Minibinder edits against ribosomal RNA small subunit methyltransferase C

The starting design is a 66-residue minibinder that lays its single β-strand between two strands of the target, Rosistilla ribosomal RNA small subunit methyltransferase C (possibly just one domain of it). Its helices cover neighbouring surface.

Target sequence: MRLRDADTQRNRTAADDVTVHCIDSNSRAVQCTLAGAELNQLTNVTASVSDTGQIDAPGSFDLVLGNPPYYADFRIAELFMSTAHKALRSGGRVVLVGKDEEWYTDQMPVLFHSIEIQPVKGYLVASGTRL

Starting design: MKKFKILFILPGEEDKEEKVKEMREVAERNGFENSPIWPLLYNLVGPNPELFKKAAEIIEKELEKR

Here is the predicted structure of the unmutated complex.
């Protein structure tokens, strides 16, 4: 027990076994993300500009997380969903932060299976599996 | 060796530098200050502690499935 506690083991596992790629439509935001990663000494983070949902390594990600802005009649949420679908391997999971339960209930099954929608104080978390 | 590959699709906000300190404080309060992922999670969900905890829980659950 002394060699490891739960908090230390959890932090080490996430650090040792994970690579992260970030995409953003705004090139300055990409630079901020890279600068933040450097300040926090993160060596497993890359970032690139993607304004149309282009992904360099489609089908290669285990998990996609996104928080689409809520303007433009959900067009951005649709882009995040289609981008996640292209990026994920078979069996991979998408997780999106949202606010409109009915919209995600209606739209997540278009691309994903095993849908879960969970309320989280003023928001929701919608998740699904790519088959 | 294959690593777990995560993609973050970020919302396009530029003003994140002032949030590095807040990001660290949020991670410390939730016990994740030594994880290299959690500063990026703050960029995703901001200072909402319940979203932060839920997203962290999902990531850890997926890592356990490997």
């Amino acid at each position: 027990m002394r060699l490891r506690d739960a908090d230390t083991q959890r932090n080490r596992t996430a650090a040792d076994d994970v690579t992260v790629h970030c995409i953003d439509s705004n090139s300055r935001a990409v630079q901020c993300t890279l600068a933040g990663a450097e300040l926090n000494q993160l060596t497993n983070v890359t970032a690139s500009v993607s304004d149309t949902g282009q992904i360099d390594a489609p089908g290669s990600f285990d998990l996609v997380l996104g928080n689409p802005p809520y303007y433009a009649d959900f067009r951005i949420a649709e882009l995040f969903m289609s981008t996640a679908h292209k990026a994920l391997r078979s069996g991979g999971r998408v997780v999106l932060v949202g606010k409109d339960e009915e919209w995600y209930t209606d739209q997540m099954p278009v691309l994903f299976h095993s849908i879960e929608i969970q309320p989280v104080k003023g928001y929701l978390v919608a998740s699904g599996t790519r088959l | 060796m294959k690593k777990f590959k995560i993609l973050f699709i970020l919302p396009g906000e530029e003003d994140k530098e002032e949030k590095v300190k807040e990001m660290r404080e949020v991670a410390e309060r939730n016990g994740f200050e030594n994880s290299p992922i959690w500063p990026l999670l703050y960029n995703l969900v901001g200072p909402n502690p319940e979203l932060f905890k839920k997203a962290a829980e999902i990531i850890e659950k997926e890592l356990e499935k490997r």

Binder residues Phe4 to Leu10 form backbone hydrogen bonds with target Asp17 to Ile23 on one side and target Asp62 to Leu65 on the other. The binder's third helix rests against target Val95, Val97, Val120 and Val125. All structures and binding effects here come from a prediction model's assessment of the interface, not from measurement. Each mutant is compared with the working design, the best so far, and edits always refer to the binder.

1. With p.Gly31Asn and p.Glu50Asp, the mutant scores above the starting design and becomes the working design. Binder position 31 has no stable contact before or after, and the shorter Asp50 only grazes target Lys121. Binder Val20 gains target Cys32 and binder Asn30 gains target Leu3, but the edited residues' own contacts do not explain the improvement.

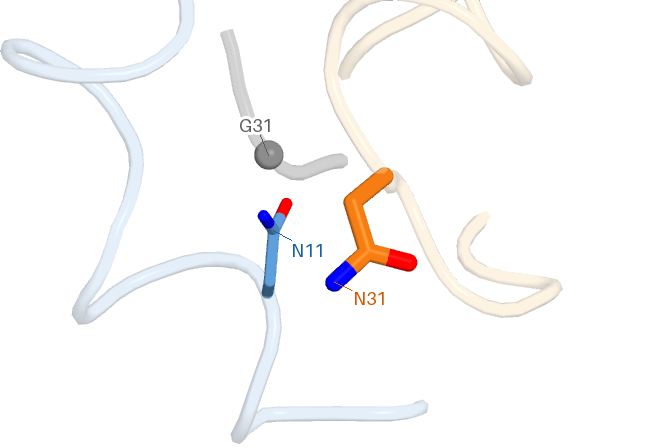
The p.Gly31Asn site near target Asn11, with the old binder laid onto the new pose, the old residue gray, the new orange and the target blue. Here and below, any dashes link polar atoms that lie close in one sampled model; a bond that most other predictions lack is treated as absent in the text.

2. The pair p.Val20Gln and p.Pro36Ala scores level with the working design and is not kept. Binder Gln20 loosens its hold on target Cys32 and Gly36, while binder Ala36 keeps target Val20 but loses Asn44 and Val45. These helix contacts seem dispensable.

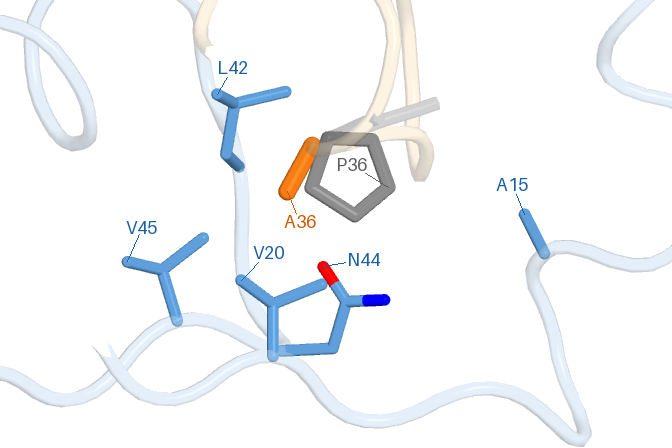
The p.Pro36Ala site with target Val20, Leu42, Asn44 and Val45.

3. Combining p.Ile6Ala and p.Glu62Lys gives a mutant that scores far below the working design and is dropped. The model cannot place it reliably. Binder Ile6 had lain against target Val18 and Leu63, and binder Glu62 had formed a salt bridge with target Arg93. Lost hydrophobic bulk, charge repulsion or both could be responsible.

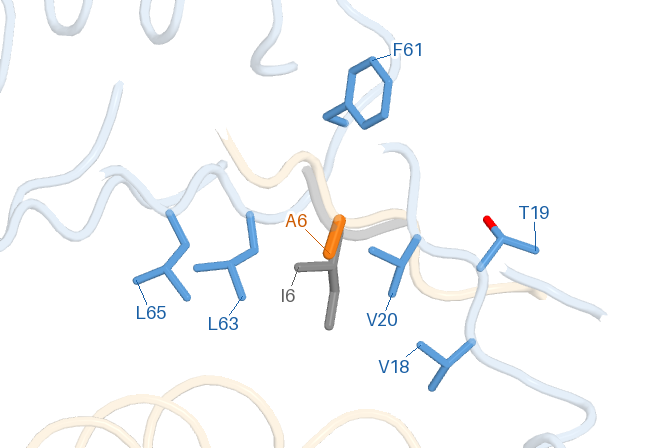
The p.Ile6Ala site with target Val18, Val20, Leu63 and Leu65.

4. The mutant with p.Ile6Asn and p.Val45Ser is predicted to bind far worse and is discarded. Again there is no trustworthy pose. Binder Val45 had only brushed target Asn67 and Val97, so suspicion falls on binder position 6, where a polar amide would suit the hydrophobic surroundings poorly.

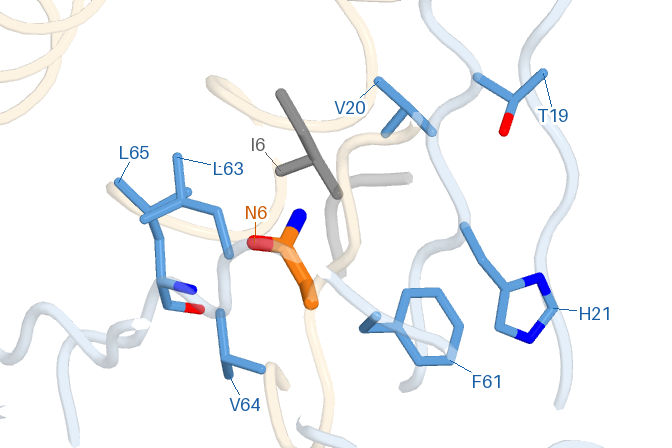
The p.Ile6Asn variant laid onto the earlier pose, with target Val20, Leu63 and Leu65.

5. Together, p.Phe8Ala, p.Glu14Thr and p.Ile37His underperform in silico and are not kept. Binder Ala8 retains the backbone bonds and target Cys22, but cannot reach target Val20 and Leu65 as the ring did. Binder His37 withdraws from target Val18, and binder position 14 stays marginal. Reduced hydrophobic cover is a plausible cause.

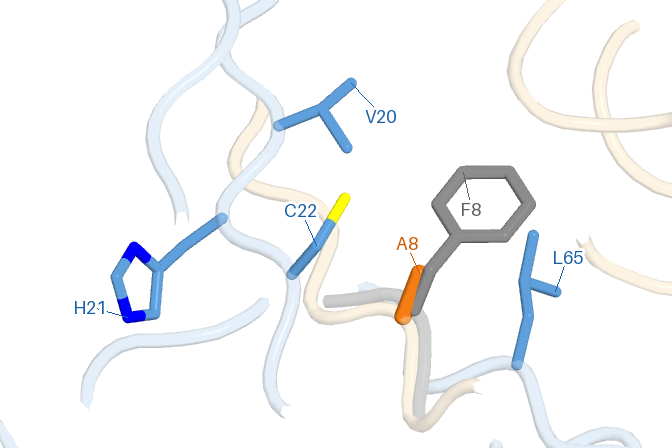
The p.Phe8Ala site with target Val20, Cys22 and Leu65.

6. With p.Leu7Ala and p.Val20Leu, predicted binding is about unchanged, and the working design stays. Binder Ala7 gives up target His21, Ile23 and Val64 but keeps Phe61 and its backbone bonds. Binder Leu20 retains target Gly36 and loses Cys32. At binder position 7, backbone pairing may matter more than side-chain size.

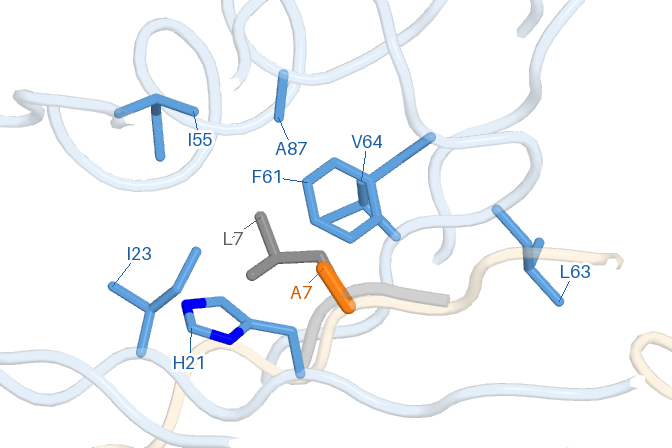
The p.Leu7Ala site with target His21, Ile23, Phe61 and Val64.

7. The edits p.Phe4Ile and p.Pro11Gln score below the working design and are dropped. Binder Ile4 still pairs through its backbone but loses target Leu63, while binder Gln11 meets target Pro69 as proline did. The pose shifts, which could reflect either the missing ring or a more flexible loop.

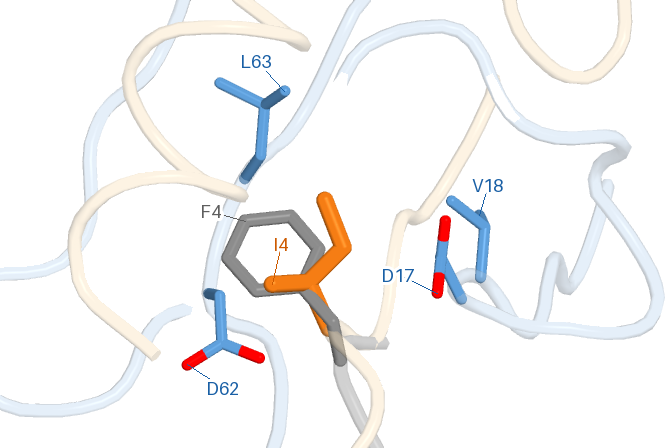
The p.Phe4Ile site with target Asp17, Asp62 and Leu63.

8. A mutant carrying p.Lys5His and p.Glu17Ile is predicted to bind worse and is set aside. Binder His5 trades a hydrogen bond to target Ser60 for one to Thr19. Binder Ile17 only skims the target helix around Cys32 and Gly36, which binder Val20 no longer contacts. Neither edit can be singled out.

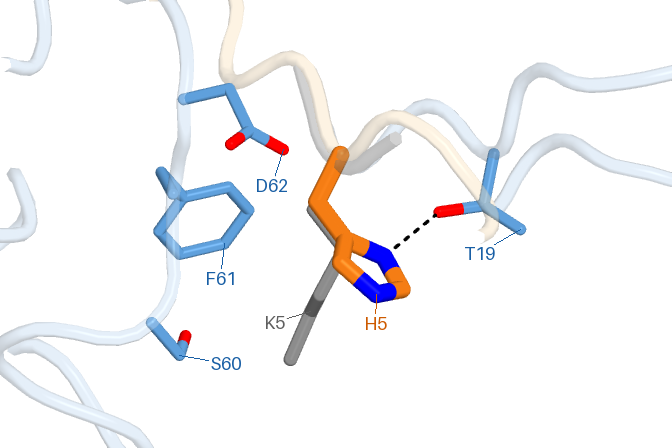
The p.Lys5His site with target Thr19, Ser60, Phe61 and Asp62.

9. With p.Leu51Arg and p.Phe52Leu, the mutant scores far below the working design and is discarded. Binder Arg51 keeps target Val120 and Tyr123 and bonds to the backbone of target Lys121, but loses Val97. Binder Leu52 lacks the ring's contact with target Leu3. A charge in this hydrophobic patch is probably costly, though the lost ring may contribute.

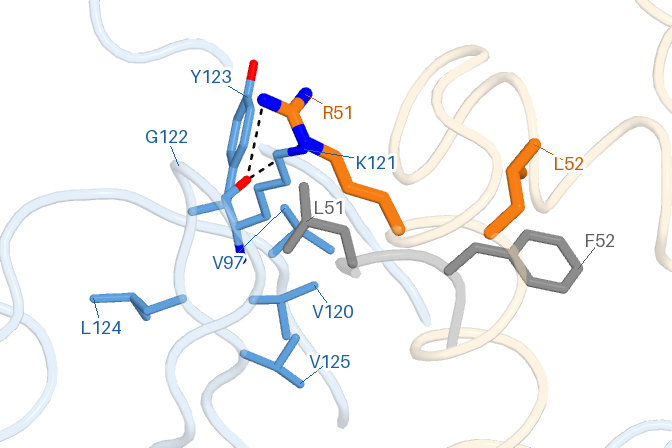
The p.Leu51Arg and p.Phe52Leu sites with target Val97, Val120, Lys121 and Tyr123.

10. The pair p.Lys2Arg and p.Leu10Phe outperforms the working design in silico and replaces it. Binder Arg2 forms a salt bridge with target Asp62 where lysine had no lasting contact, though it also nears target Arg89. Binder Phe10 keeps target Cys22 and Asp24 and loses Thr33. The salt bridge may help, but the edits are not tested apart.

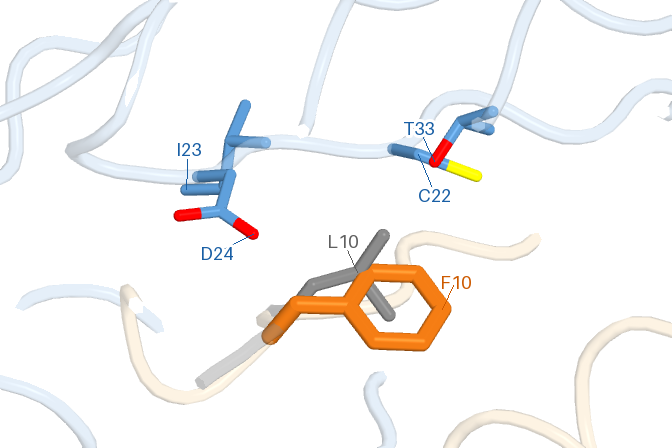
The p.Leu10Phe site with target Cys22, Ile23, Asp24 and Thr33.

11. Introducing p.Asn30Pro and p.Asp50Gly makes no real difference in silico, and neither is kept. Binder Pro30 loses the hydrogen bonds to the backbone of target Met1 and Arg2, and binder position 50 remains peripheral. Those bonds to the target's N-terminus appear to add little.

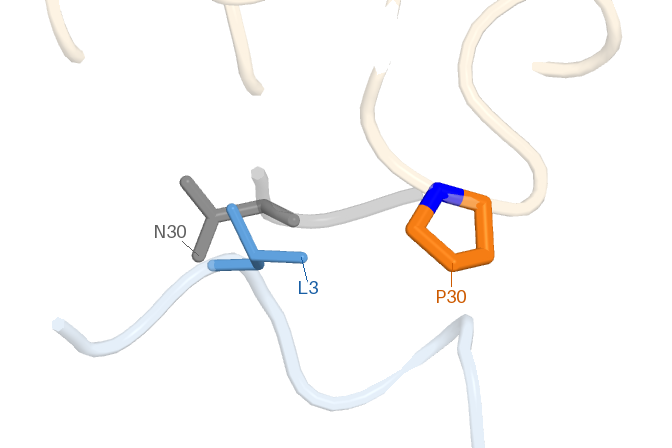
The p.Asn30Pro site near target Leu3, with the old binder laid onto the new pose.

12. The mutant with p.Phe4Leu and p.Asn30Asp scores below the working design and is dropped. Binder Leu4 loses target Leu63, as isoleucine did, and binder Asp30 lets go of the target's N-terminus. Since mutant 11 tolerates that second loss, the missing ring is the likelier cause.

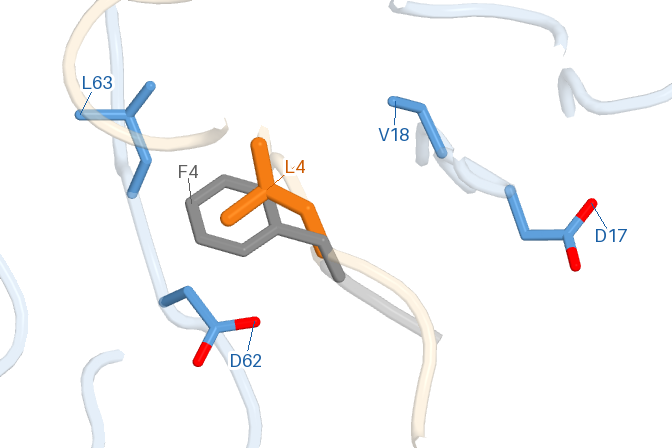
The p.Phe4Leu site with target Asp17, Asp62 and Leu63.

13. With p.Met23Ser, p.Ile37Val and p.Ile58Ala, the mutant scores on a par with the working design, which stays. Binder Ser23 leaves target Gly36, binder Val37 only grazes target Val18, and binder Ala58 still reaches target Val95. New polar contacts from binder Lys16 to target Asp24 and Thr33 may offset the smaller side chains.

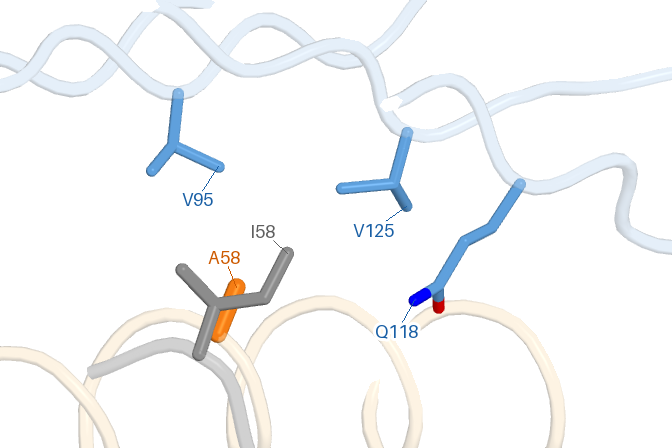
The p.Ile58Ala site with target Val95, Gln118 and Val125.

14. The edits p.Ile6Gly and p.Lys54Arg are predicted to make binding far worse and are discarded. No reliable pose emerges. Binder Lys54 had lain along target Gln118, Val120 and Val125, and arginine is a conservative replacement. Glycine removes the side chain at binder position 6 and favors strands poorly. Similar results with alanine and asparagine, beside different partner edits, point to Ile6 as an anchor.

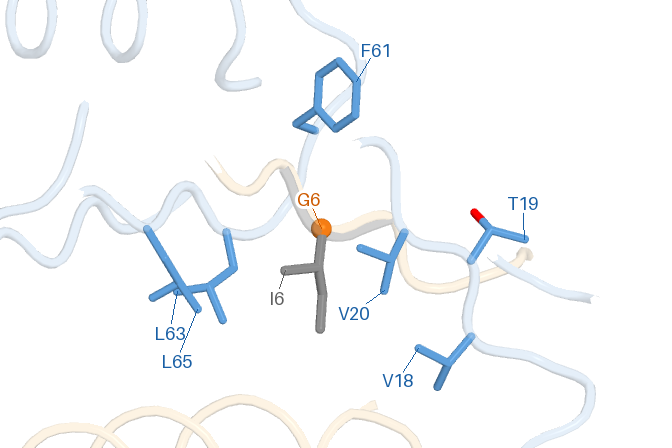
The p.Ile6Gly site with target Val18, Val20, Leu63 and Leu65.

15. Together, p.Pro39Ile, p.Ala55Ile and p.Ile59Val score above the working design and are carried forward. Binder Ile55 reaches target Leu65, Val95 and Val125, where alanine made no stable contact. Binder Val59 keeps target Leu63 and Leu65, and binder Ile39 adds target Asn40. Fuller hydrophobic packing probably helps, though no edit is isolated.

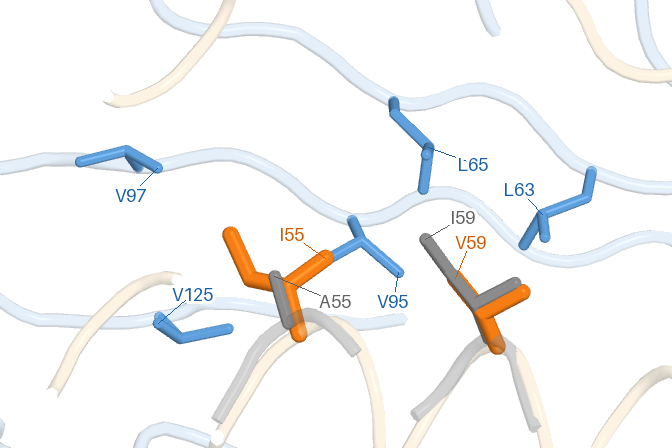
The p.Ile59Val and p.Ala55Ile sites with target Leu63, Leu65, Val95 and Val125.

16. The mutant with p.Lys5Arg and p.Pro36Ala is predicted to bind better and becomes the working design. Binder Arg5 preserves the hydrogen bond to target Ser60, the contact with Phe61 and the backbone pairing. Binder Ala36 eases away from target Val20, Leu42, Asn44 and Val45, and binder Lys3 regains a bond to the backbone of target Asp16. These contacts offer no clear reason for the gain.

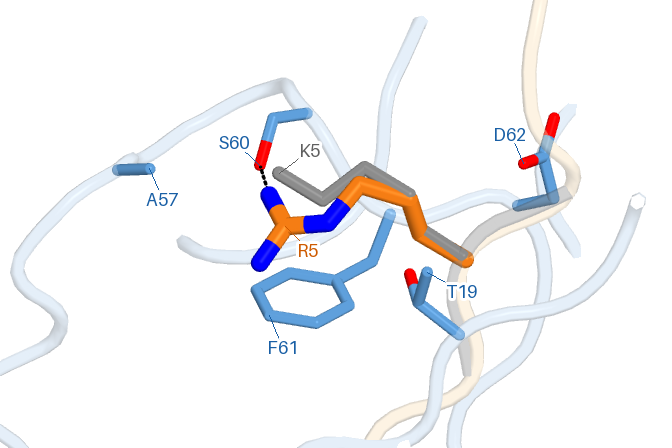
The p.Lys5Arg site with target Thr19, Ser60, Phe61 and Asp62.

17. With p.Lys3Pro and p.Asn31Gly, the mutant scores about the same and is not kept. Binder Pro3 retains target Thr19 but loses Asp16 and Asp17, and binder position 31 has no stable contact either way. Both loop positions seem permissive.

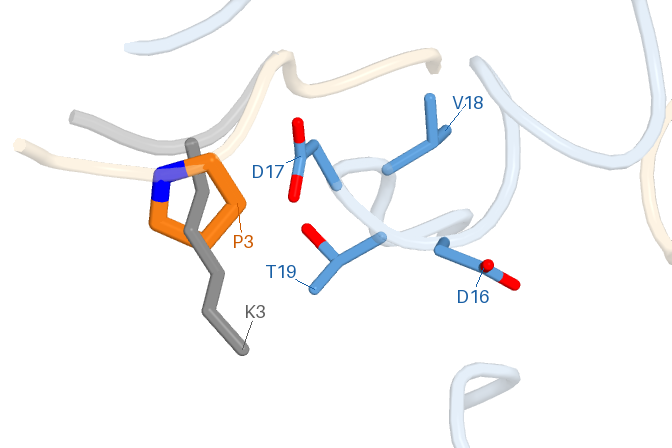
The p.Lys3Pro site with target Asp16, Asp17 and Thr19.

18. The pair p.Met23Gly and p.Trp38Tyr underperforms in silico and is dropped. Binder Gly23 loses target Gly36, while neither aromatic at binder position 38 holds a target contact. Mutant 13 tolerates losing Gly36, so the cause may lie within the binder, perhaps a helix weakened by glycine.

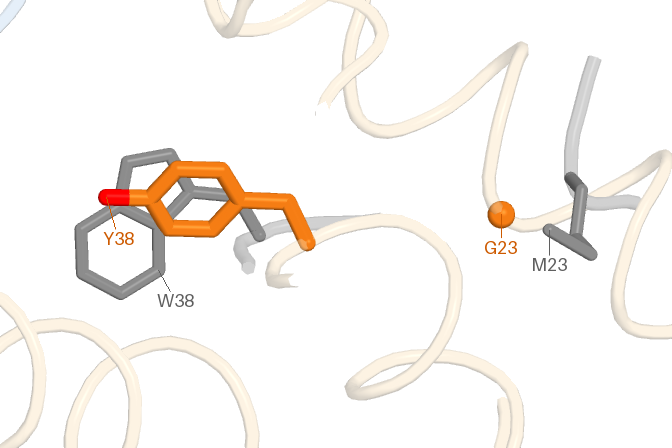
The p.Met23Gly and p.Trp38Tyr sites, with the old binder laid onto the new pose and no target residue close enough to draw.

19. With p.Arg5Asn and p.Asn30Met, predicted binding holds steady, and the working design stays. Binder Asn5 hydrogen-bonds to target Thr19 and the backbone of Ser60 while keeping the strand paired, so a positive charge seems unnecessary there. Binder Met30 leaves target Leu3 and only brushes Arg4 and Thr8.

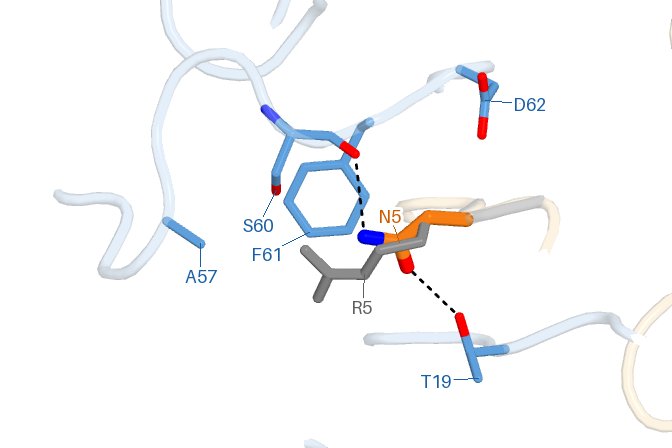
The p.Arg5Asn site with target Thr19, Ser60, Phe61 and Asp62.

The best design overall is mutant 16, which scores far above the start and has a confidently predicted interface. It carries p.Lys2Arg, p.Lys5Arg, p.Leu10Phe, p.Gly31Asn, p.Pro36Ala, p.Pro39Ile, p.Glu50Asp, p.Ala55Ile and p.Ile59Val.

Final design: MRKFRILFIFPGEEDKEEKVKEMREVAERNNFENSAIWILLYNLVGPNPDLFKKIAEIVEKELEKR

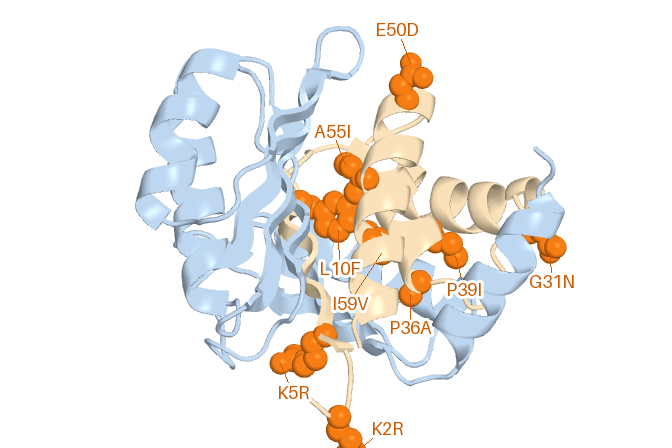
The whole final complex, with the target pale blue, the binder pale orange and side chains that differ from the start as orange spheres.

The predictions favor a binder strand paired along both edges, with large hydrophobic side chains at its even positions. Binder Ile6, against target Val18, Leu63 and Leu65, has the strongest support. Binder Phe4 by target Leu63 and binder Phe8 over target Val20, Cys22 and Leu65 also appear to matter, and phenylalanine fits at binder position 10. Binder position 5 accepts lysine, arginine or asparagine bonding to target Ser60. On the third helix, the predictions favor aliphatic side chains at binder positions 51, 55 and 59, covering target Leu65, Val95, Val97 and Val125.

Binder positions 3, 7, 20, 30, 31, 50 and 58 look more tolerant. The predictions disfavor small or polar residues at binder position 6 and, less certainly, the loss of the rings at 4 and 8, arginine at 51 and glycine at 23. Every mutant combines edits, so each of these preferences is an inference.